Interviewer: The site centres on a helix glutamate in the target, a CatB-related O-acetyltransferase from Negativicutes, and the binder is a nanobody.

The target sequence is MNNYISENDREIIIGNDVWIGAGCIIFEGVTIGDGAVVAAGSVITKDVPPYAVIGGVNRILKYRFSKDIIEKLLKIQWWNWDDEKIRENVVLMQDVEAFIAKNYNE

The starting nanobody is QVQLQESGGGLVQAGGSLRLSCAASGRTDSINAMGWFRQAPGKEREFVTAISYAGIFINYADSVKGRFTISRDNAKNTAYLQMNSLKPEDTAVYYCAGSEDIRSVPRGNFDYWGQGTQVTVSS

Backbone model:
Amino acid sequence: MNNYISENDREIIIGNDVWIGAGCIIFEGVTIGDGAVVAAGSVITKDVPPYAVIGGVNRILKYRFSKDIIEKLLKIQWWNWDDEKIRENVVLMQDVEAFIAKNYNE
Amino acid sequence: QVQLQESGGGLVQAGGSLRLSCAASGRTDSINAMGWFRQAPGKEREFVTAISYAGIFINYADSVKGRFTISRDNAKNTAYLQMNSLKPEDTAVYYCAGSEDIRSVPRGNFDYWGQGTQVTVSS
């Protein structure tokens, strides 16, 4: 059986604000979305959606926030802010709804 | 697990309008992006538009910008495509698509597909 792998397959791509637990196996070509959490000991063979908490073998356990909040965070992309702006908002980041109320326009 | 059913296709004169609907059923809580593709006879299927669950991310093909509008009603698990100023070049089978990944909106890679609905624009 031929294992067909595209020669243009990407390496592992890990987004921003990602947490990866100890002992994970992540396959070549996987993209782990912004804000995702990979539980310790996981085996990841497929792309992980943004803000998903994933464990075991590709098992999405939950999402960190509601769909509306996730989309707003992906629009804001605070990880692209300069250090001063992040510092001005670091306490507020602990309250995601207040953070969005201040920083999301539209 | 997810079923998509298009409706609203038909025959319309150039310059006219049509509104397509795509109703999702099954495990609809897993759908984070919905979109529309089209395929004219003898051509490859092409991207038309897509929208995220909350509607914050929307993407349109250049050929339809300003004429087509995508929207969705999450209470009904339904996406709509309002097609205005229709041209004979818009004649195609229109397919609804769905994805579990919001990143499908800019990427155009979708997991679930409807059966398609015919849109014919006569001159």

Numbering runs sequentially along each chain, without an antibody scheme. How do the two meet?

Designer: Every structure and binding outcome here is predicted, and none is measured. That glutamate, Glu71, hydrogen-bonds with the binder's CDR2 loop at Ser52, Tyr53, Ala54 and Ile56. CDR1 hydrogen-bonds with target Lys67, while CDR3 lies against target Pro50.

Interviewer: Is the D29E, F57E mutant predicted to bind less well than the starting design?

Designer: Yes, far less well, with no reliable pose. Binder Asp29 makes a backbone hydrogen bond with target Lys67, and Phe57 rests on target Glu71, Leu74 and Lys75. Glutamate at 57 would put a negative charge beside Glu71 and a greasy leucine, a plausible cost, though the mutations are not separated.

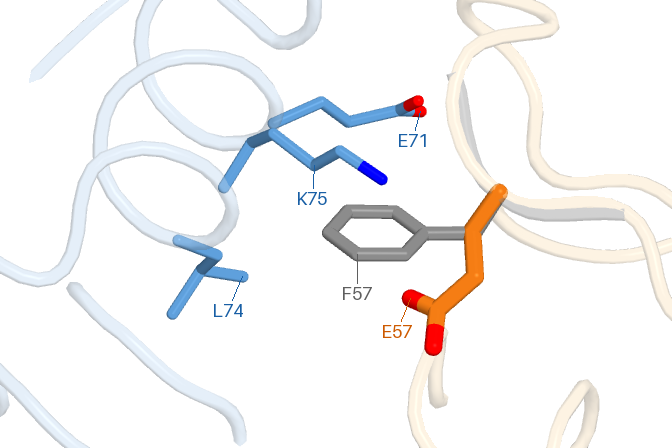
F57E overlaid on the starting pose near target Glu71, Leu74 and Lys75, with the old side chain gray, the new one orange and target residues blue. Throughout, dashed lines are the polar contacts of just the one model drawn; some don't hold up in repeat predictions, and the text doesn't count them.

Interviewer: Does Y53W with F57T make the binder stick better?

Designer: No, predicted binding is much worse, and the placement becomes uncertain. Binder Tyr53 leans on target Lys67. Tryptophan is bulkier, while threonine at 57 is probably too short to cover Leu74 as phenylalanine does. Either could be responsible.

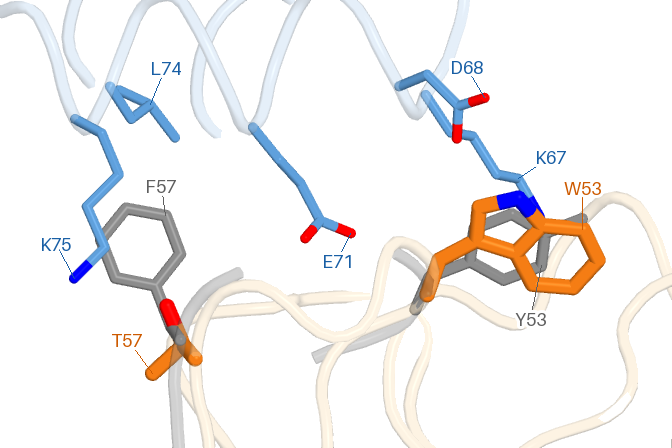
Y53W and F57T with target Lys67, Asp68, Glu71, Leu74 and Lys75.

Interviewer: Compared with the running best, does A54I with G55H improve binding?

Designer: No, modelled binding declines sharply, leaving no dependable pose. Binder Ala54 sits against target Asp68 and Glu71, and Gly55 just grazes Glu71. Enlarging both may crowd the loop where its backbone hydrogen-bonds with that glutamate.

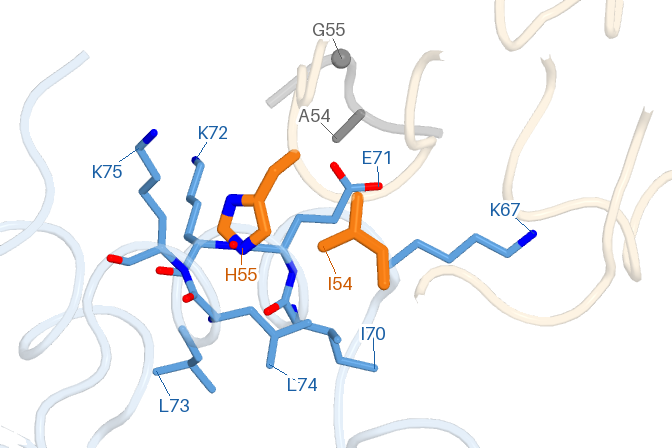
A54I and G55H overlaid near target Lys67, Glu71, Lys72 and Lys75.

Interviewer: Assess whether Y53Q with D101Y damages binding.

Designer: It does; predicted binding suffers badly, and no clear pose emerges. Glutamine removes the binder ring lying on target Lys67. Binder Asp101 only brushes target Pro49 and Pro50, and although tyrosine can stack on proline, any such benefit fails to rescue this pair.

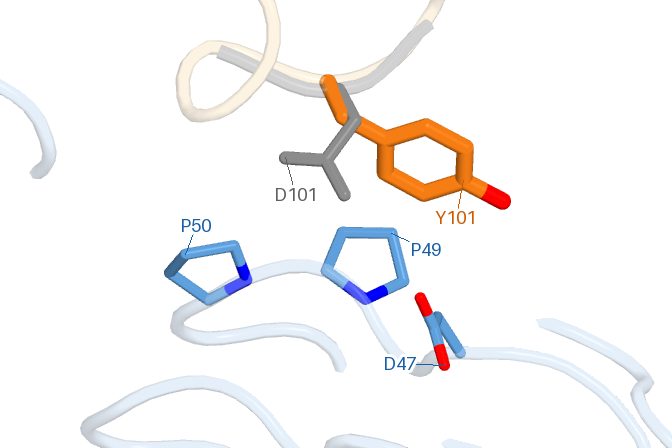
D101Y overlaid near target Asp47, Pro49 and Pro50.

Interviewer: Does the S52L, F57L mutant bind less well than the running best?

Designer: Yes, far less well in the prediction, without a trustworthy pose. Leucine has no hydroxyl to replace binder Ser52's in bonding with target Glu71. At 57 it stays hydrophobic but gives up the broad, flat ring, so both changes are suspects.

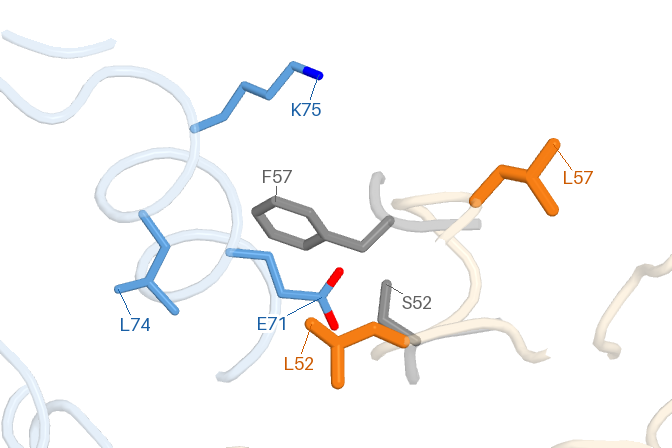
S52L and F57L overlaid near target Glu71, Leu74 and Lys75.

Interviewer: Would S52W with R103M give a tighter hold?

Designer: No, computed binding is much worse, and the binder's position is unresolved. Tryptophan puts a large ring where a small hydroxyl meets target Glu71. Binder Arg103 lies on target Pro50 and hydrogen-bonds to the Val48 backbone; methionine could imitate that packing but cannot donate the bond.

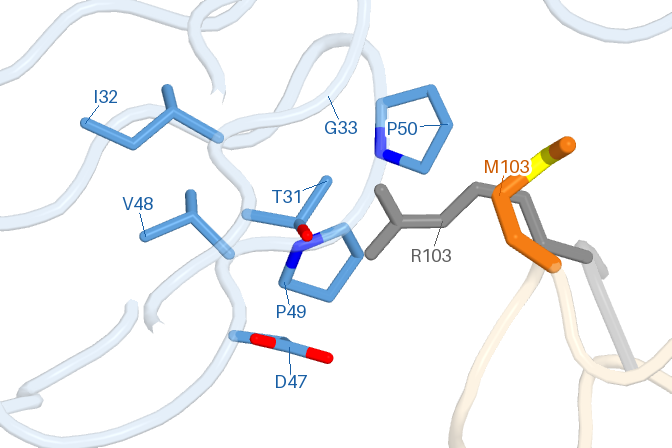
R103M overlaid near target Thr31, Asp47, Val48 and Pro50.

Interviewer: Does the S52D, A54P mutant improve on the running best?

Designer: No, expected binding falls steeply, with no settled pose. Aspartate at binder position 52 would face target Glu71 with a like charge. Proline lacks the backbone NH that Ala54 probably offers that same carboxylate, so each threatens a hydrogen bond.

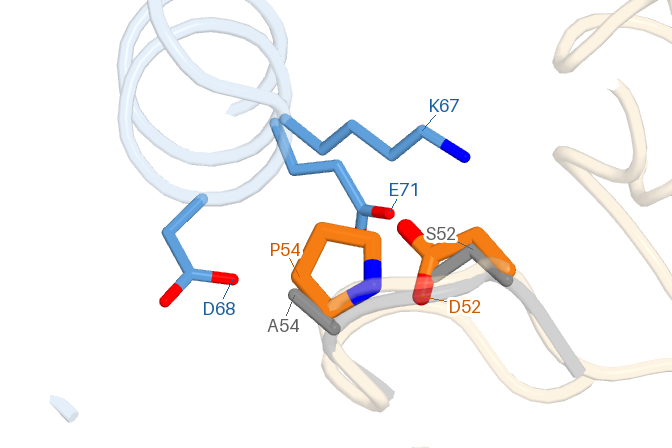
S52D and A54P overlaid near target Lys67, Asp68 and Glu71.

Interviewer: Assess whether Y53W with G55D harms binding.

Designer: It does, severely, and the prediction finds no convincing pose. Tryptophan again replaces the binder tyrosine on target Lys67, while aspartate brings negative charge near target Asp68 and Glu71. Both Y53W mutants fare poorly, but each carries another plausible culprit.

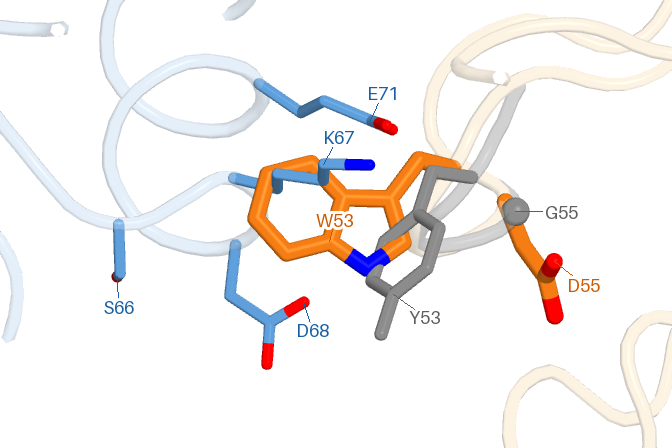
Y53W and G55D overlaid near target Ser66, Lys67, Asp68 and Glu71.

Interviewer: Is binding weaker with A54T and G55L?

Designer: Yes, it is predicted to be far weaker, with no reliable placement. Branched threonine replaces the binder alanine against target Asp68 and Glu71, and leucine replaces the glycine skimming Glu71. This again suggests limited room, or a turn that needs flexibility.

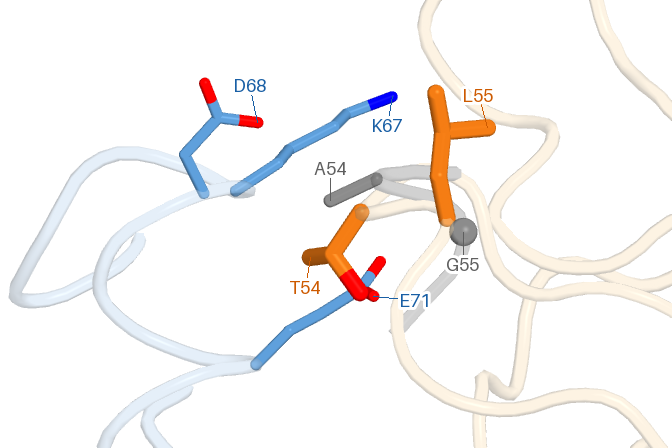
A54T and G55L overlaid near target Lys67, Asp68 and Glu71.

Interviewer: Does A54R with R103V help the binder stick?

Designer: No, modelled binding is much worse and the pose is uncertain. Arginine's charge suits target Asp68 and Glu71, but it may not fit where binder Ala54 sits. Meanwhile, valine cannot make Arg103's hydrogen bond to target Val48.

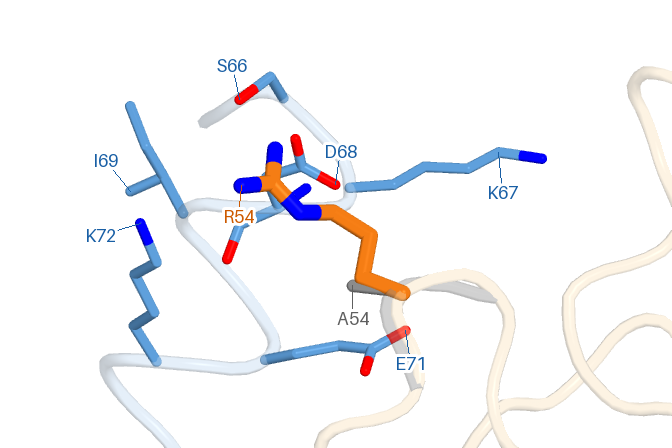
A54R overlaid near target Lys67, Asp68, Glu71 and Lys72.

Interviewer: Against the running best, does Y53R with I102T improve binding?

Designer: No, predicted binding declines greatly, without a credible pose. Arginine swaps the binder's ring for a positive charge beside target Lys67. Binder Ile102 touches target Pro50, Glu71 and Leu74, and threonine would bring a hydroxyl into that largely nonpolar contact. Their separate effects are unknown.

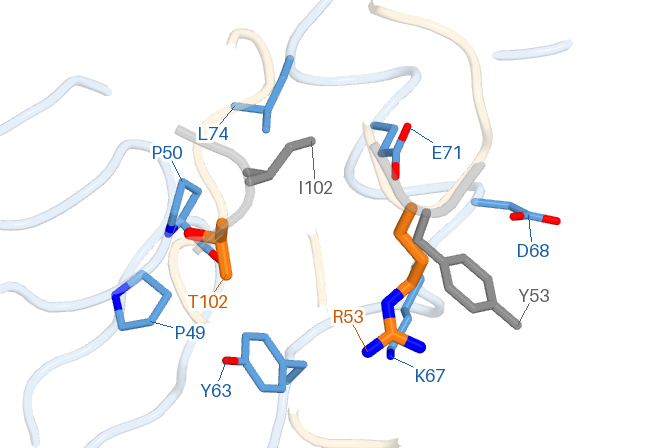
Y53R and I102T overlaid near target Pro50, Lys67, Glu71 and Leu74.

Interviewer: Assess whether I102V with P106F damages binding.

Designer: It doesn't; predicted binding improves, and this becomes the running best. Binder Val102 keeps target Pro50 and Glu71 but loses Leu74. Neither proline nor phenylalanine at 106 touches the target steadily. Elsewhere, binder Asn32 gains a hydrogen bond to target Tyr63, Asp101 settles on target Pro49, and Arg103 bonds to target Thr31. CDR3 may be reseating, but neither mutation can take sole credit.

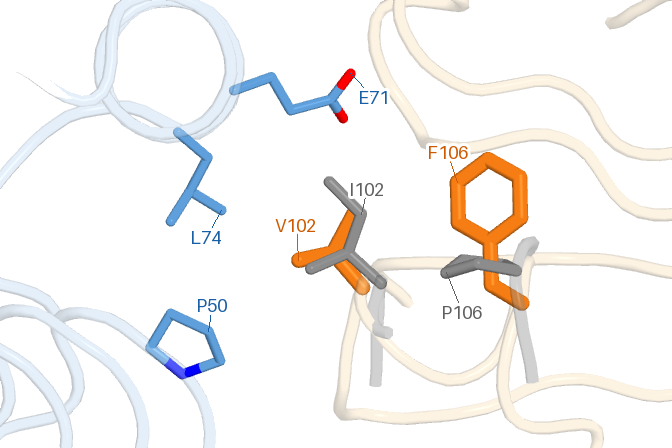
I102V and P106F with target Pro50, Glu71 and Leu74.

Interviewer: Does adding E100S and R103Q weaken binding relative to that running best?

Designer: Yes, computed binding is weaker, so neither is kept. Binder Glu100 only skims target Pro49, Ile60 and Tyr63, whereas Ser100 makes a backbone hydrogen bond with Tyr63. Gln103 still lies on target Pro50 but loses arginine's bonds to Thr31 and Val48, which probably outweighs the gain.

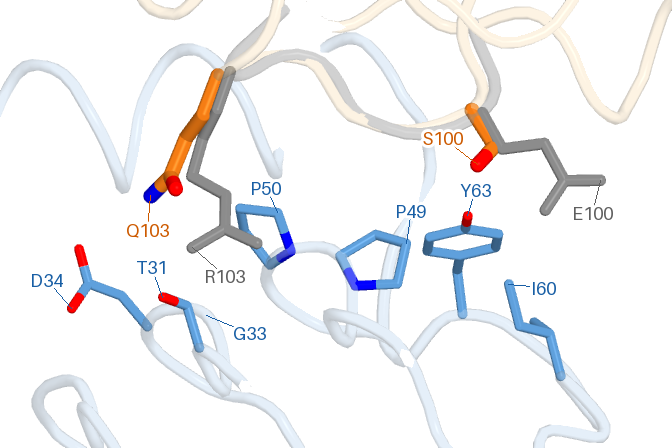
E100S and R103Q with target Thr31, Pro49, Pro50, Ile60 and Tyr63.

Interviewer: Does I31K with S52D make the running best stick better?

Designer: No, predicted binding is much worse, with no dependable pose. Binder Ile31 makes a backbone hydrogen bond with target Lys67, and lysine would add a like charge nearby. Aspartate again replaces the serine bonded to target Glu71, so repulsion is possible at both spots.

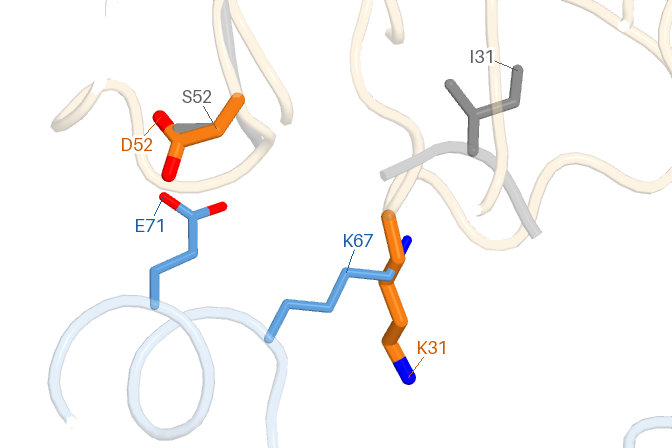
I31K and S52D overlaid on the running best near target Lys67 and Glu71.

Interviewer: Does I31G with F57D improve on the running best?

Designer: No, modelled binding drops sharply and the placement is unclear. Glycine may loosen the binder backbone that meets target Lys67. Aspartate replaces the ring covering target Glu71, Leu74 and Lys75 with a short, charged side chain that probably suits that surface poorly.

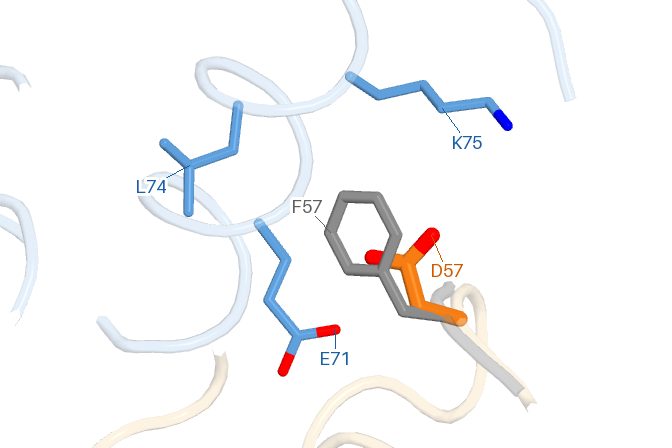
F57D overlaid on the running best near target Glu71, Leu74 and Lys75.

Interviewer: Assess whether G55S with E100Y damages binding.

Designer: It doesn't; predicted binding improves, and both are carried forward. Binder Ser55 grazes target Glu71 just as glycine does, so this position accepts a small side chain. Where Glu100 makes only glancing contact, Tyr100 rests on target Pro49 and Ile60 and hydrogen-bonds to the Asp47 backbone. A ring with a polar tip suits that patch and is the likelier contributor, though it is not tested alone.

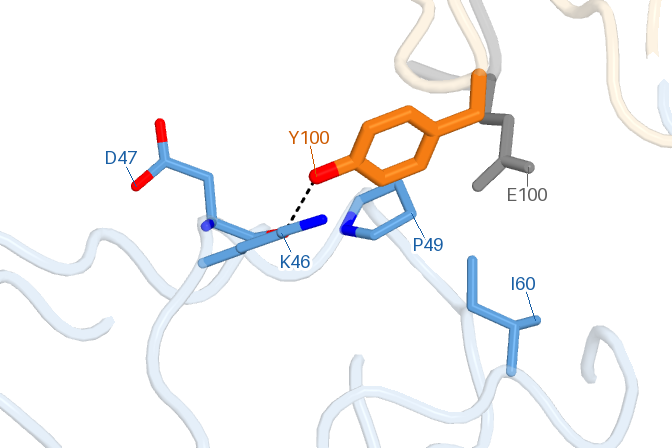
E100Y with target Lys46, Asp47, Pro49 and Ile60.

Interviewer: Which design is best overall?

Designer: The one carrying G55S, E100Y, I102V and P106F. It is predicted to bind far better than the start, with moderate confidence in the modelled interface.

Its sequence is QVQLQESGGGLVQAGGSLRLSCAASGRTDSINAMGWFRQAPGKEREFVTAISYASIFINYADSVKGRFTISRDNAKNTAYLQMNSLKPEDTAVYYCAGSYDVRSVFRGNFDYWGQGTQVTVSS

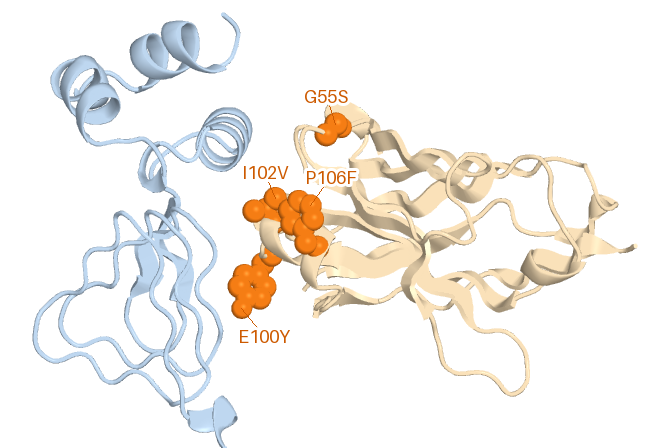
The final complex, with the target pale blue, the binder pale orange and side chains that differ from the start as orange spheres.

Interviewer: What does this target want from a binder?

Designer: The predictions favor preserving CDR2's hold on target Glu71: a small hydrogen-bond donor at binder position 52, tyrosine at 53 against target Lys67, and small residues at 54 and 55. Hydrophobic Ile56 and aromatic Phe57 cover the helix toward target Lys75, while binder Asp29, Ile31 and Asn32 hydrogen-bond with Lys67.

In CDR3, they favor tyrosine at 100 over target Pro49 and Ile60, a compact hydrophobic residue at 102 on Pro50, and arginine at 103 reaching Thr31 and the Val48 backbone. Phe106 accompanies a gain without steady contact of its own. In the final model, binder Arg107 also bonds to target Thr31 and forms a salt bridge with Asp47.

Since every mutation comes paired, the warnings are inferences. The predictions argue against negative charge near target Glu71, bulk at binder positions 52, 54 and 55, and giving up Tyr53, Phe57 or Arg103.